# Replacements in a minibinder against an actinomycete Asp23 family protein

The target is an Asp23 family protein from Actinomycetes, or possibly one domain of it, with a function related to the cell envelope. Its site combines the exposed edge of a β-strand with neighboring helices and loops.

Target sequence: MTPRSELTRSLLSVLDGIPGLRPASPAPSPVGGGVPWNLDALAVGIDDDLVEIRVVALALPLPPLLRAAEAALSTALEGTRWNDARLRLVVTDVDDGALAPRSRE

Starting minibinder, 87 residues: EEIVVRDRLRLLEVALQFLEKSGERGPAPELLRRFLEERIELTKAGRGENFSEDFRESMRRIRAIAPEPSRSIRRIFELLEVLAVAQ

In silico complex, binder last:
Amino acid sequence: MTPRSELTRSLLSVLDGIPGLRPASPAPSPVGGGVPWNLDALAVGIDDDLVEIRVVALALPLPPLLRAAEAALSTALEGTRWNDARLRLVVTDVDDGALAPRSRE
Amino acid sequence: EEIVVRDRLRLLEVALQFLEKSGERGPAPELLRRFLEERIELTKAGRGENFSEDFRESMRRIRAIAPEPSRSIRRIFELLEVLAVAQ
């Protein structure tokens, strides 16, 4: 397990705990049960000075949701060699369900 | 510490499609539809700057006609808000 792969898993785990966002992975192909568990890792780009995480919005409004996500993801960088890297969140799409009437709210 | 919206045209198109599916009629949804159509065309032409200012003016005009906009219009405002702040 490389440090990059370890960080990627940690960042995806943080993102999984944020119900208004999901990783912007490539569309799961109709490849059936062969869907690679690492497709979500493609939403995470890690360079020496930049960590970029690409997301699809599942809920509105976005600005407070993205600020909360940034804070949680930034915490995951602490204690790693990327502690001083810039964190960039990229919204690639908004799911149709984000606009639908909410039964709970 | 940086928020980016990759495909602004896509979000404008999502908003327009949602408004059309809502079936709303009247001067407030008509103003919003015209705003979205104009922004889509400007964005396609590479002239999408000034979105934030134009969006605020559009909201002001719509609220002048309908001080309590429908839920559908409010959801569209919420979607477009990210385009106004993510520059």
């Amino acid at each position: 397990m490389t440090p990059r792969s370890e960080l990627t898993r940690s960042l995806l785990s943080v993102l999984d705990g944020i119900p208004g966002l999901r990783p912007a992975s490539p569309a799961p192909s109709p490849v059936g049960g062969g869907v690679p568990w690492n497709l979500d890792a493609l939403a995470v780009g890690i360079d020496d000075d930049l960590v970029e995480i690409r997301v699809v919005a599942l809920a509105l409004p976005l600005p407070p949701l993205l600020r909360a996500a940034e804070a949680a993801l930034s915490t995951a960088l602490e204690g790693t060699r990327w502690n001083d890297a810039r964190l960039r969140l990229v919204v690639t799409d908004v799911d149709d369900g984000a606009l639908a009437p909410r039964s709970r709210e | 510490e940086e928020i980016v919206v990759r495909d602004r045209l896509r979000l404008l198109e999502v908003a327009l499609q949602f408004l059309e599916k809502s079936g709303e009629r009247g001067p407030a949804p008509e103003l919003l539809r015209r705003f979205l159509e104009e922004r889509i065309e400007l964005t396609k032409a590479g002239r999408g700057e000034n979105f934030s200012e134009d969006f605020r003016e559009s909201m002001r005009r719509i609220r002048a006609i309908a001080p309590e906009p429908s839920r559908s219009i409010r959801r569209i405002f919420e979607l477009l808000e990210v385009l106004a702040v993510a520059q």

All structures here are predicted, and each outcome comes from scoring the modelled interface, with nothing measured experimentally.

The binder's N-terminal strand pairs with target residues L87 to V91 through backbone hydrogen bonds. Its first and fourth helices cover a hydrophobic surface that includes target L60, L62, V94 and L99. Each trial alters the binder and is compared with the baseline, the best design so far.

## Trial 1: L79F

L79F, in helix 4, is predicted to destabilize the complex severely. The leucine rests against target V94 and L99, whereas the phenylalanine variant cannot be placed reliably. The ring is probably too bulky for this space.

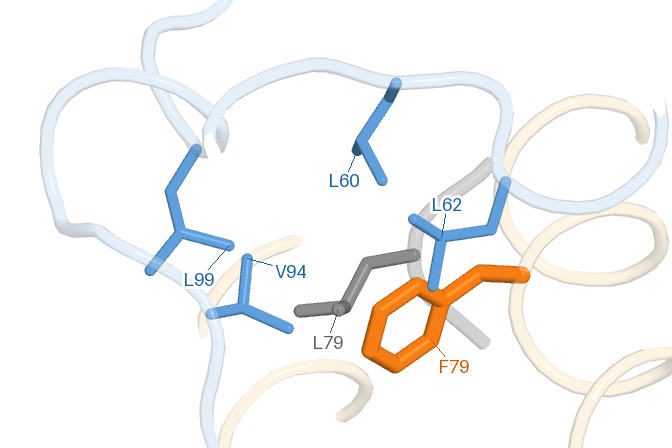
Binder L79F, with the old side chain gray, the new one orange, and target L60, L62, V94 and L99 blue. Each close-up shows one of several predicted models, with close polar atoms joined by dashes; the text counts only contacts that most of the models share.

## Trial 2: V5W

In the binder's strand, V5W is inferior by the score. Valine only grazes target V91, yet tryptophan leaves the docking uncertain, perhaps because a large side chain disturbs strand pairing.

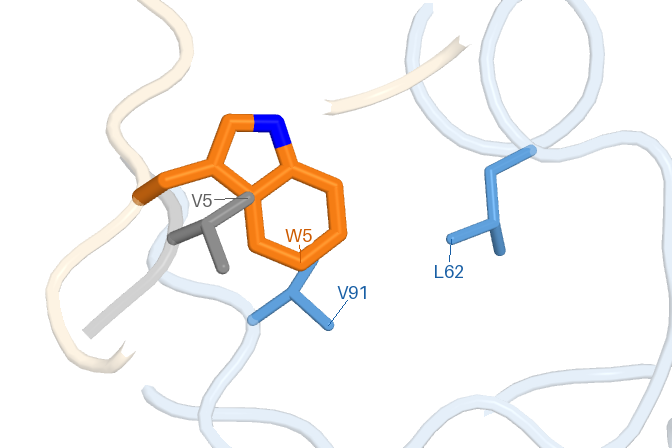
Binder V5W beside target L62 and V91.

## Trial 3: E1S

At the N-terminus, E1S is superior by the score and becomes the baseline. Glutamate makes backbone hydrogen bonds with target E70 and L87; serine hydrogen-bonds to E70 and lies against both. Removing a negative charge beside that acidic residue plausibly helps.

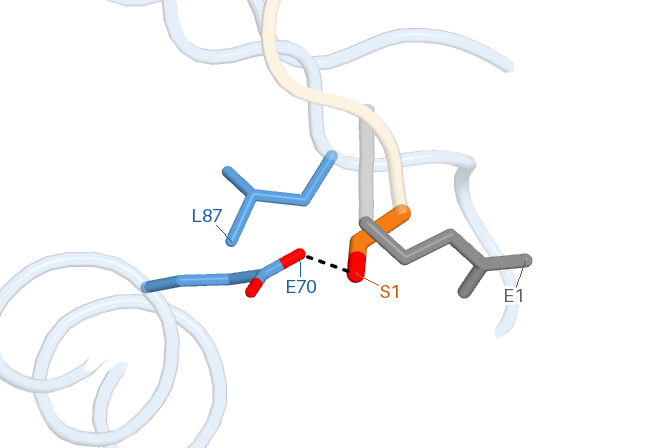
Binder E1S with target E70 and L87.

## Trial 4: S1H and R71H

Together, S1H and the helix 4 replacement R71H are predicted to destabilize the complex. Binder H1 still touches target E70 and L87 but lacks serine's hydrogen bond, while position 71 loses a marginal contact with target P101. Either loss could contribute.

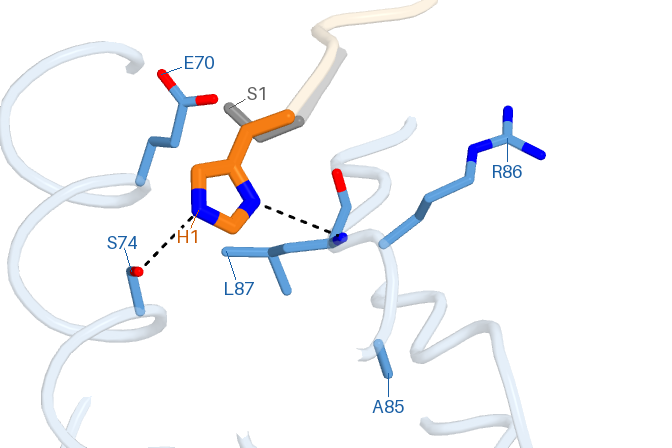
Binder S1H near target E70, S74 and L87.

## Trial 5: F18W

F18W, in helix 1, leaves the score about level and is not kept. Tryptophan retains the contact with target L99 and reaches A100 and P101. Meanwhile, binder R6 loses contacts with target E52, R54 and V90, which may offset the gain.

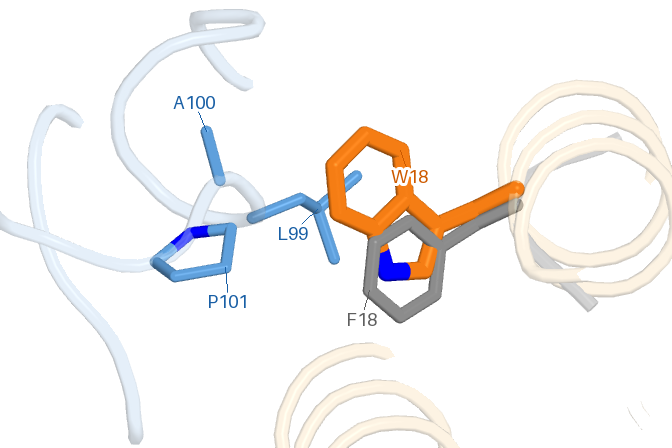
Binder F18W alongside target L99, A100 and P101.

## Trial 6: S1R

By the score, S1R is inferior to the baseline. Arginine reaches farther, hydrogen-bonding to target S74 and the A85 backbone, but gives up the hydrogen bond to E70. Binder R6 also stops packing against target R54. The new bonds apparently fail to compensate.

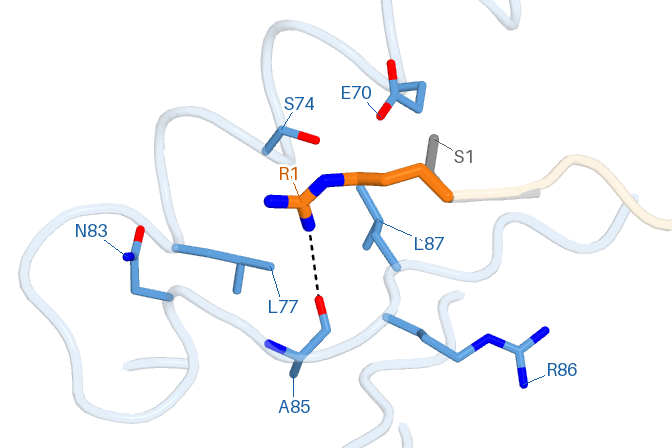
Binder S1R among target E70, S74, A85 and L87.

## Trial 7: I3V and V85L

Combining I3V in the strand with V85L in helix 4 is predicted to destabilize the complex greatly. Binder I3 normally meets target L66, and binder V85 meets target P63. With one shortened and the other lengthened, no dependable arrangement emerges, and their effects cannot be separated.

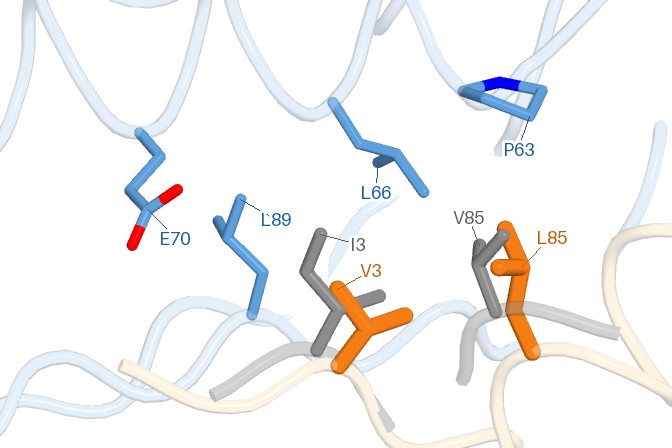
Binder I3V and V85L with target P63, L66, E70 and L89.

## Trial 8: L79F and E81G

The helix 4 pair L79F and E81G is far inferior by the score. In the baseline, L79 contacts target L60, V94 and L99, and binder E81 leans on target P63; the variant's placement is uncertain. Glycine may weaken the helix, but L79F alone has a similar outcome in trial 1.

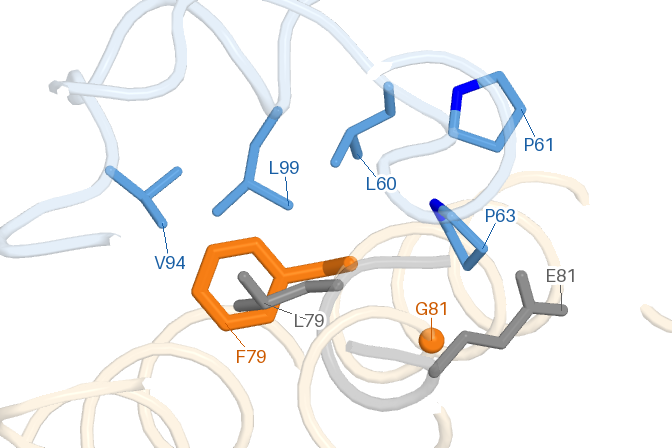
Binder L79F and E81G near target L60, P63, V94 and L99.

## Trial 9: R71Y

R71Y, in helix 4, is essentially neutral by the score, so arginine stays. Where arginine only brushes target P101, tyrosine rests against it and hydrogen-bonds to the backbone of target L99 and A100. Binder R6 loses its contacts with target E52 and V90, possibly cancelling the benefit.

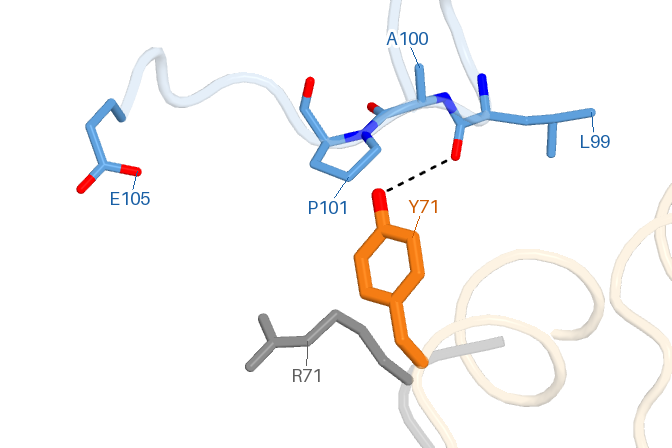
Binder R71Y beside target L99, A100 and P101.

## Trial 10: R6E

R6E, in the loop after the strand, is predicted to stabilize the complex greatly and joins E1S in the baseline. Arginine forms a salt bridge with target E52 but sits close to the positive charge of target R54. Glutamate forms a salt bridge with R54 instead, preserving the backbone bond to target V91 and the contact with T92. Binder V4 also gains packing against target V90. Turning repulsion into attraction is the likely explanation.

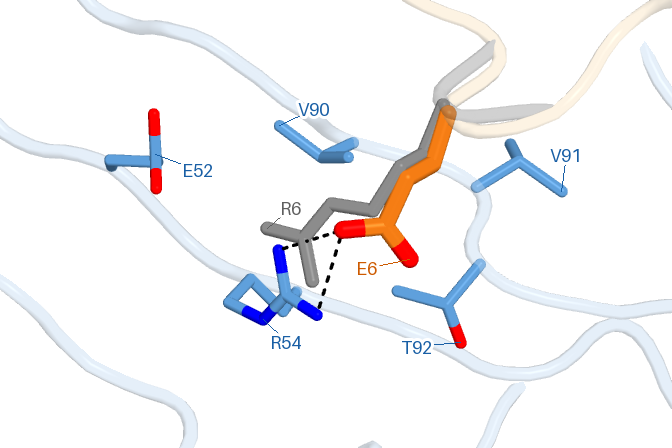
Binder R6E with target E52, R54, V90, V91 and T92.

## Trial 11: E78W

On helix 4, E78W is inferior by the score. Both side chains lie against target L60 and P61, so the contacts do not explain the difference.

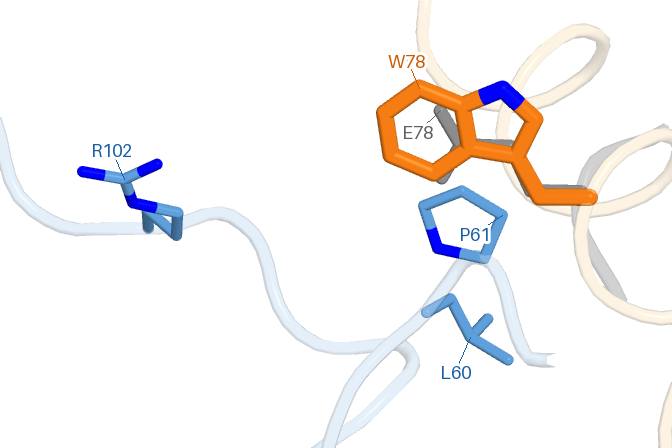
Binder E78W near target L60, P61 and R102.

## Trial 12: E2Q and L79W

A large destabilization is predicted for E2Q in the strand with L79W in helix 4. Glutamine cannot reproduce the salt bridges from binder E2 to target R86 and R88, and tryptophan probably crowds the space among target L60, V94 and L99. The variant yields no trustworthy model of the complex, and neither replacement can be singled out.

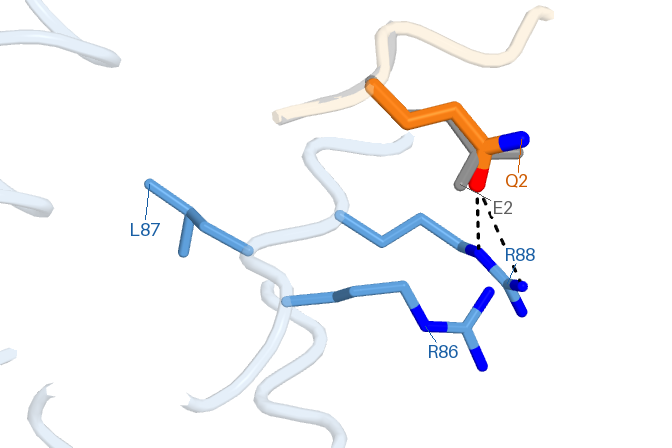
Binder E2Q alongside target R86, L87 and R88.

## Trial 13: R10Y

With R10Y in helix 1, predicted stability is about unchanged, and the baseline stands. The salt bridge to target D93 gives way to a hydrogen bond and packing, which may be a fair exchange. Elsewhere, binder V4, L11 and L79 lose contact with target V90, V94 and L60, respectively.

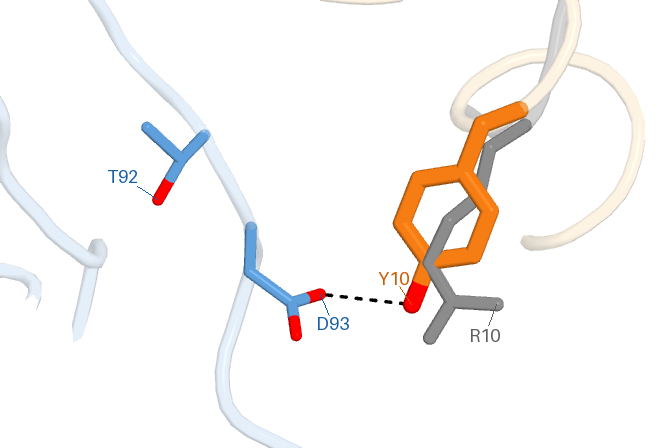
Binder R10Y beside target T92 and D93.

## Trial 14: L11F and A15G

L11F and A15G, both in helix 1, are together superior by the score and enter the baseline. Leucine touches only target V94, whereas phenylalanine spreads across L62, V91, D93 and V94. Binder R10 gains a salt bridge to target D96 and a hydrogen bond to the V94 backbone, and binder V14 settles against that same valine. Position 15 makes no lasting contact before or after. Fuller packing by the ring is a plausible cause, although glycine could help indirectly.

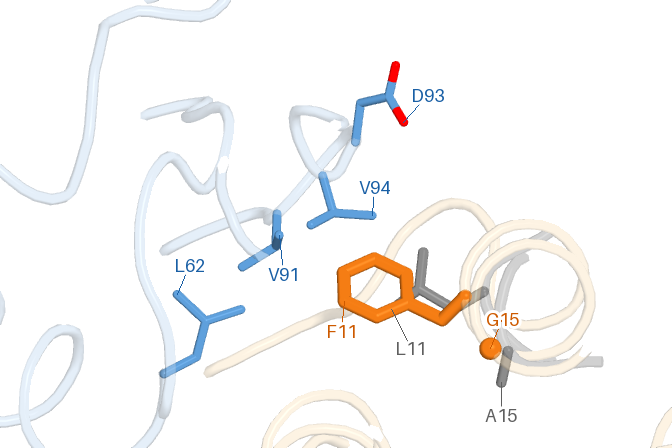
Binder L11F and A15G with target L62, V91, D93 and V94.

## Trial 15: S1Y and L79I

Pairing S1Y with L79I is predicted to destabilize the complex. The terminal tyrosine lies against target E70, L87 and L89 without serine's hydrogen bond. In helix 4, isoleucine keeps target L99 but loses L60 and V94. Binder V14 also takes over from F18 in touching target L99. Both replacements give up contacts, so either may be responsible.

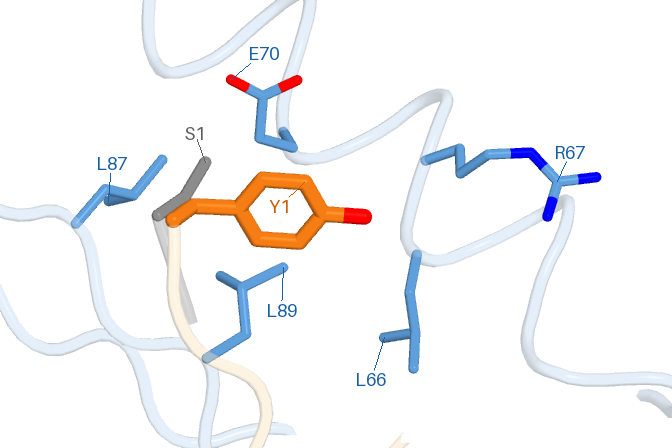
Binder S1Y among target L66, E70, L87 and L89.

## Trial 16: E53R

E53R, in helix 3, makes no appreciable difference to the score and is not retained. Neither side chain engages the target consistently, which probably explains why this charge reversal is tolerated.

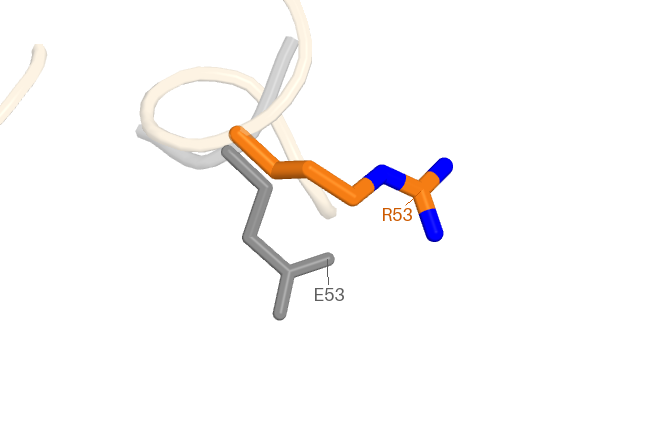
Binder E53R, with no target residue near enough to draw.

## Trial 17: V5H

The strand replacement V5H is far inferior by the score. Like valine, histidine only skims target V91, and it also brushes target L66. However, binder E6 loses its salt bridge to target R54 and its backbone bond to V91, while binder V4 separates from target V90. This suggests that the end of the strand is displaced. New contacts from binder R71 and E78 to target P101 and L60, respectively, do not make up for it.

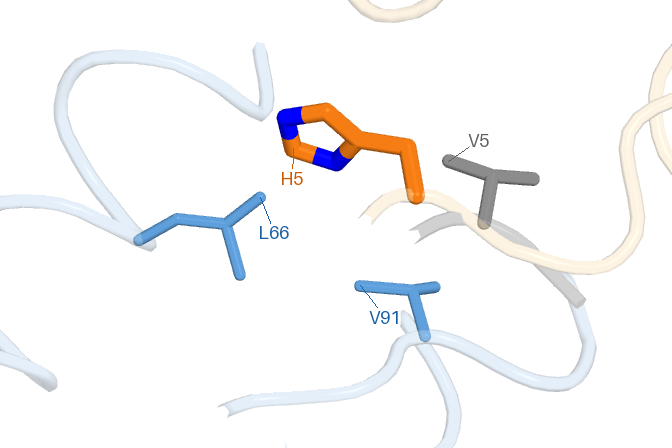
Binder V5H near target L66 and V91.

## The design with E1S, R6E, L11F and A15G

The best design is that of trial 14. It is far superior to the start by the score, and its interface is predicted with confidence.

Final sequence: SEIVVEDRLRFLEVGLQFLEKSGERGPAPELLRRFLEERIELTKAGRGENFSEDFRESMRRIRAIAPEPSRSIRRIFELLEVLAVAQ

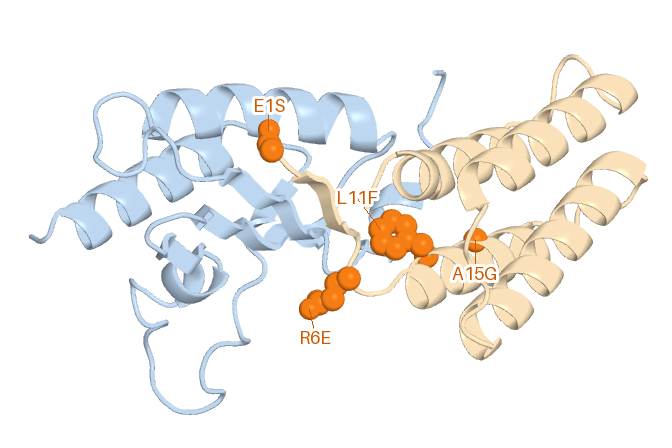
The final complex, with the target pale blue, the binder pale orange, and the replacements E1S, R6E, L11F and A15G as orange spheres.

## What this target wants from a binder

The predictions favor a strand paired with target L87 to V91 and flanked by complementary charges: binder E2 faces target R88, and binder E6, the clearest single gain, faces target R54. Position 1 suits a small polar serine that hydrogen-bonds to target E70. Between them, the models favor keeping the β-branched binder residues I3, V4 and V5.

On the hydrophobic surface, they favor leucine at binder position 79 and phenylalanine at 11, the latter tested only alongside G15. Binder V14, F18, V82 and V85 extend this packing, while binder R10 pairs with target D93 and D96.

The predictions argue against large side chains at binder position 1, rings at 5 or 79, arginine at 6 and tryptophan at 78. Extra contacts from positions 18 and 71 bring no net predicted gain, so fit and charge complementarity appear to matter more than added reach.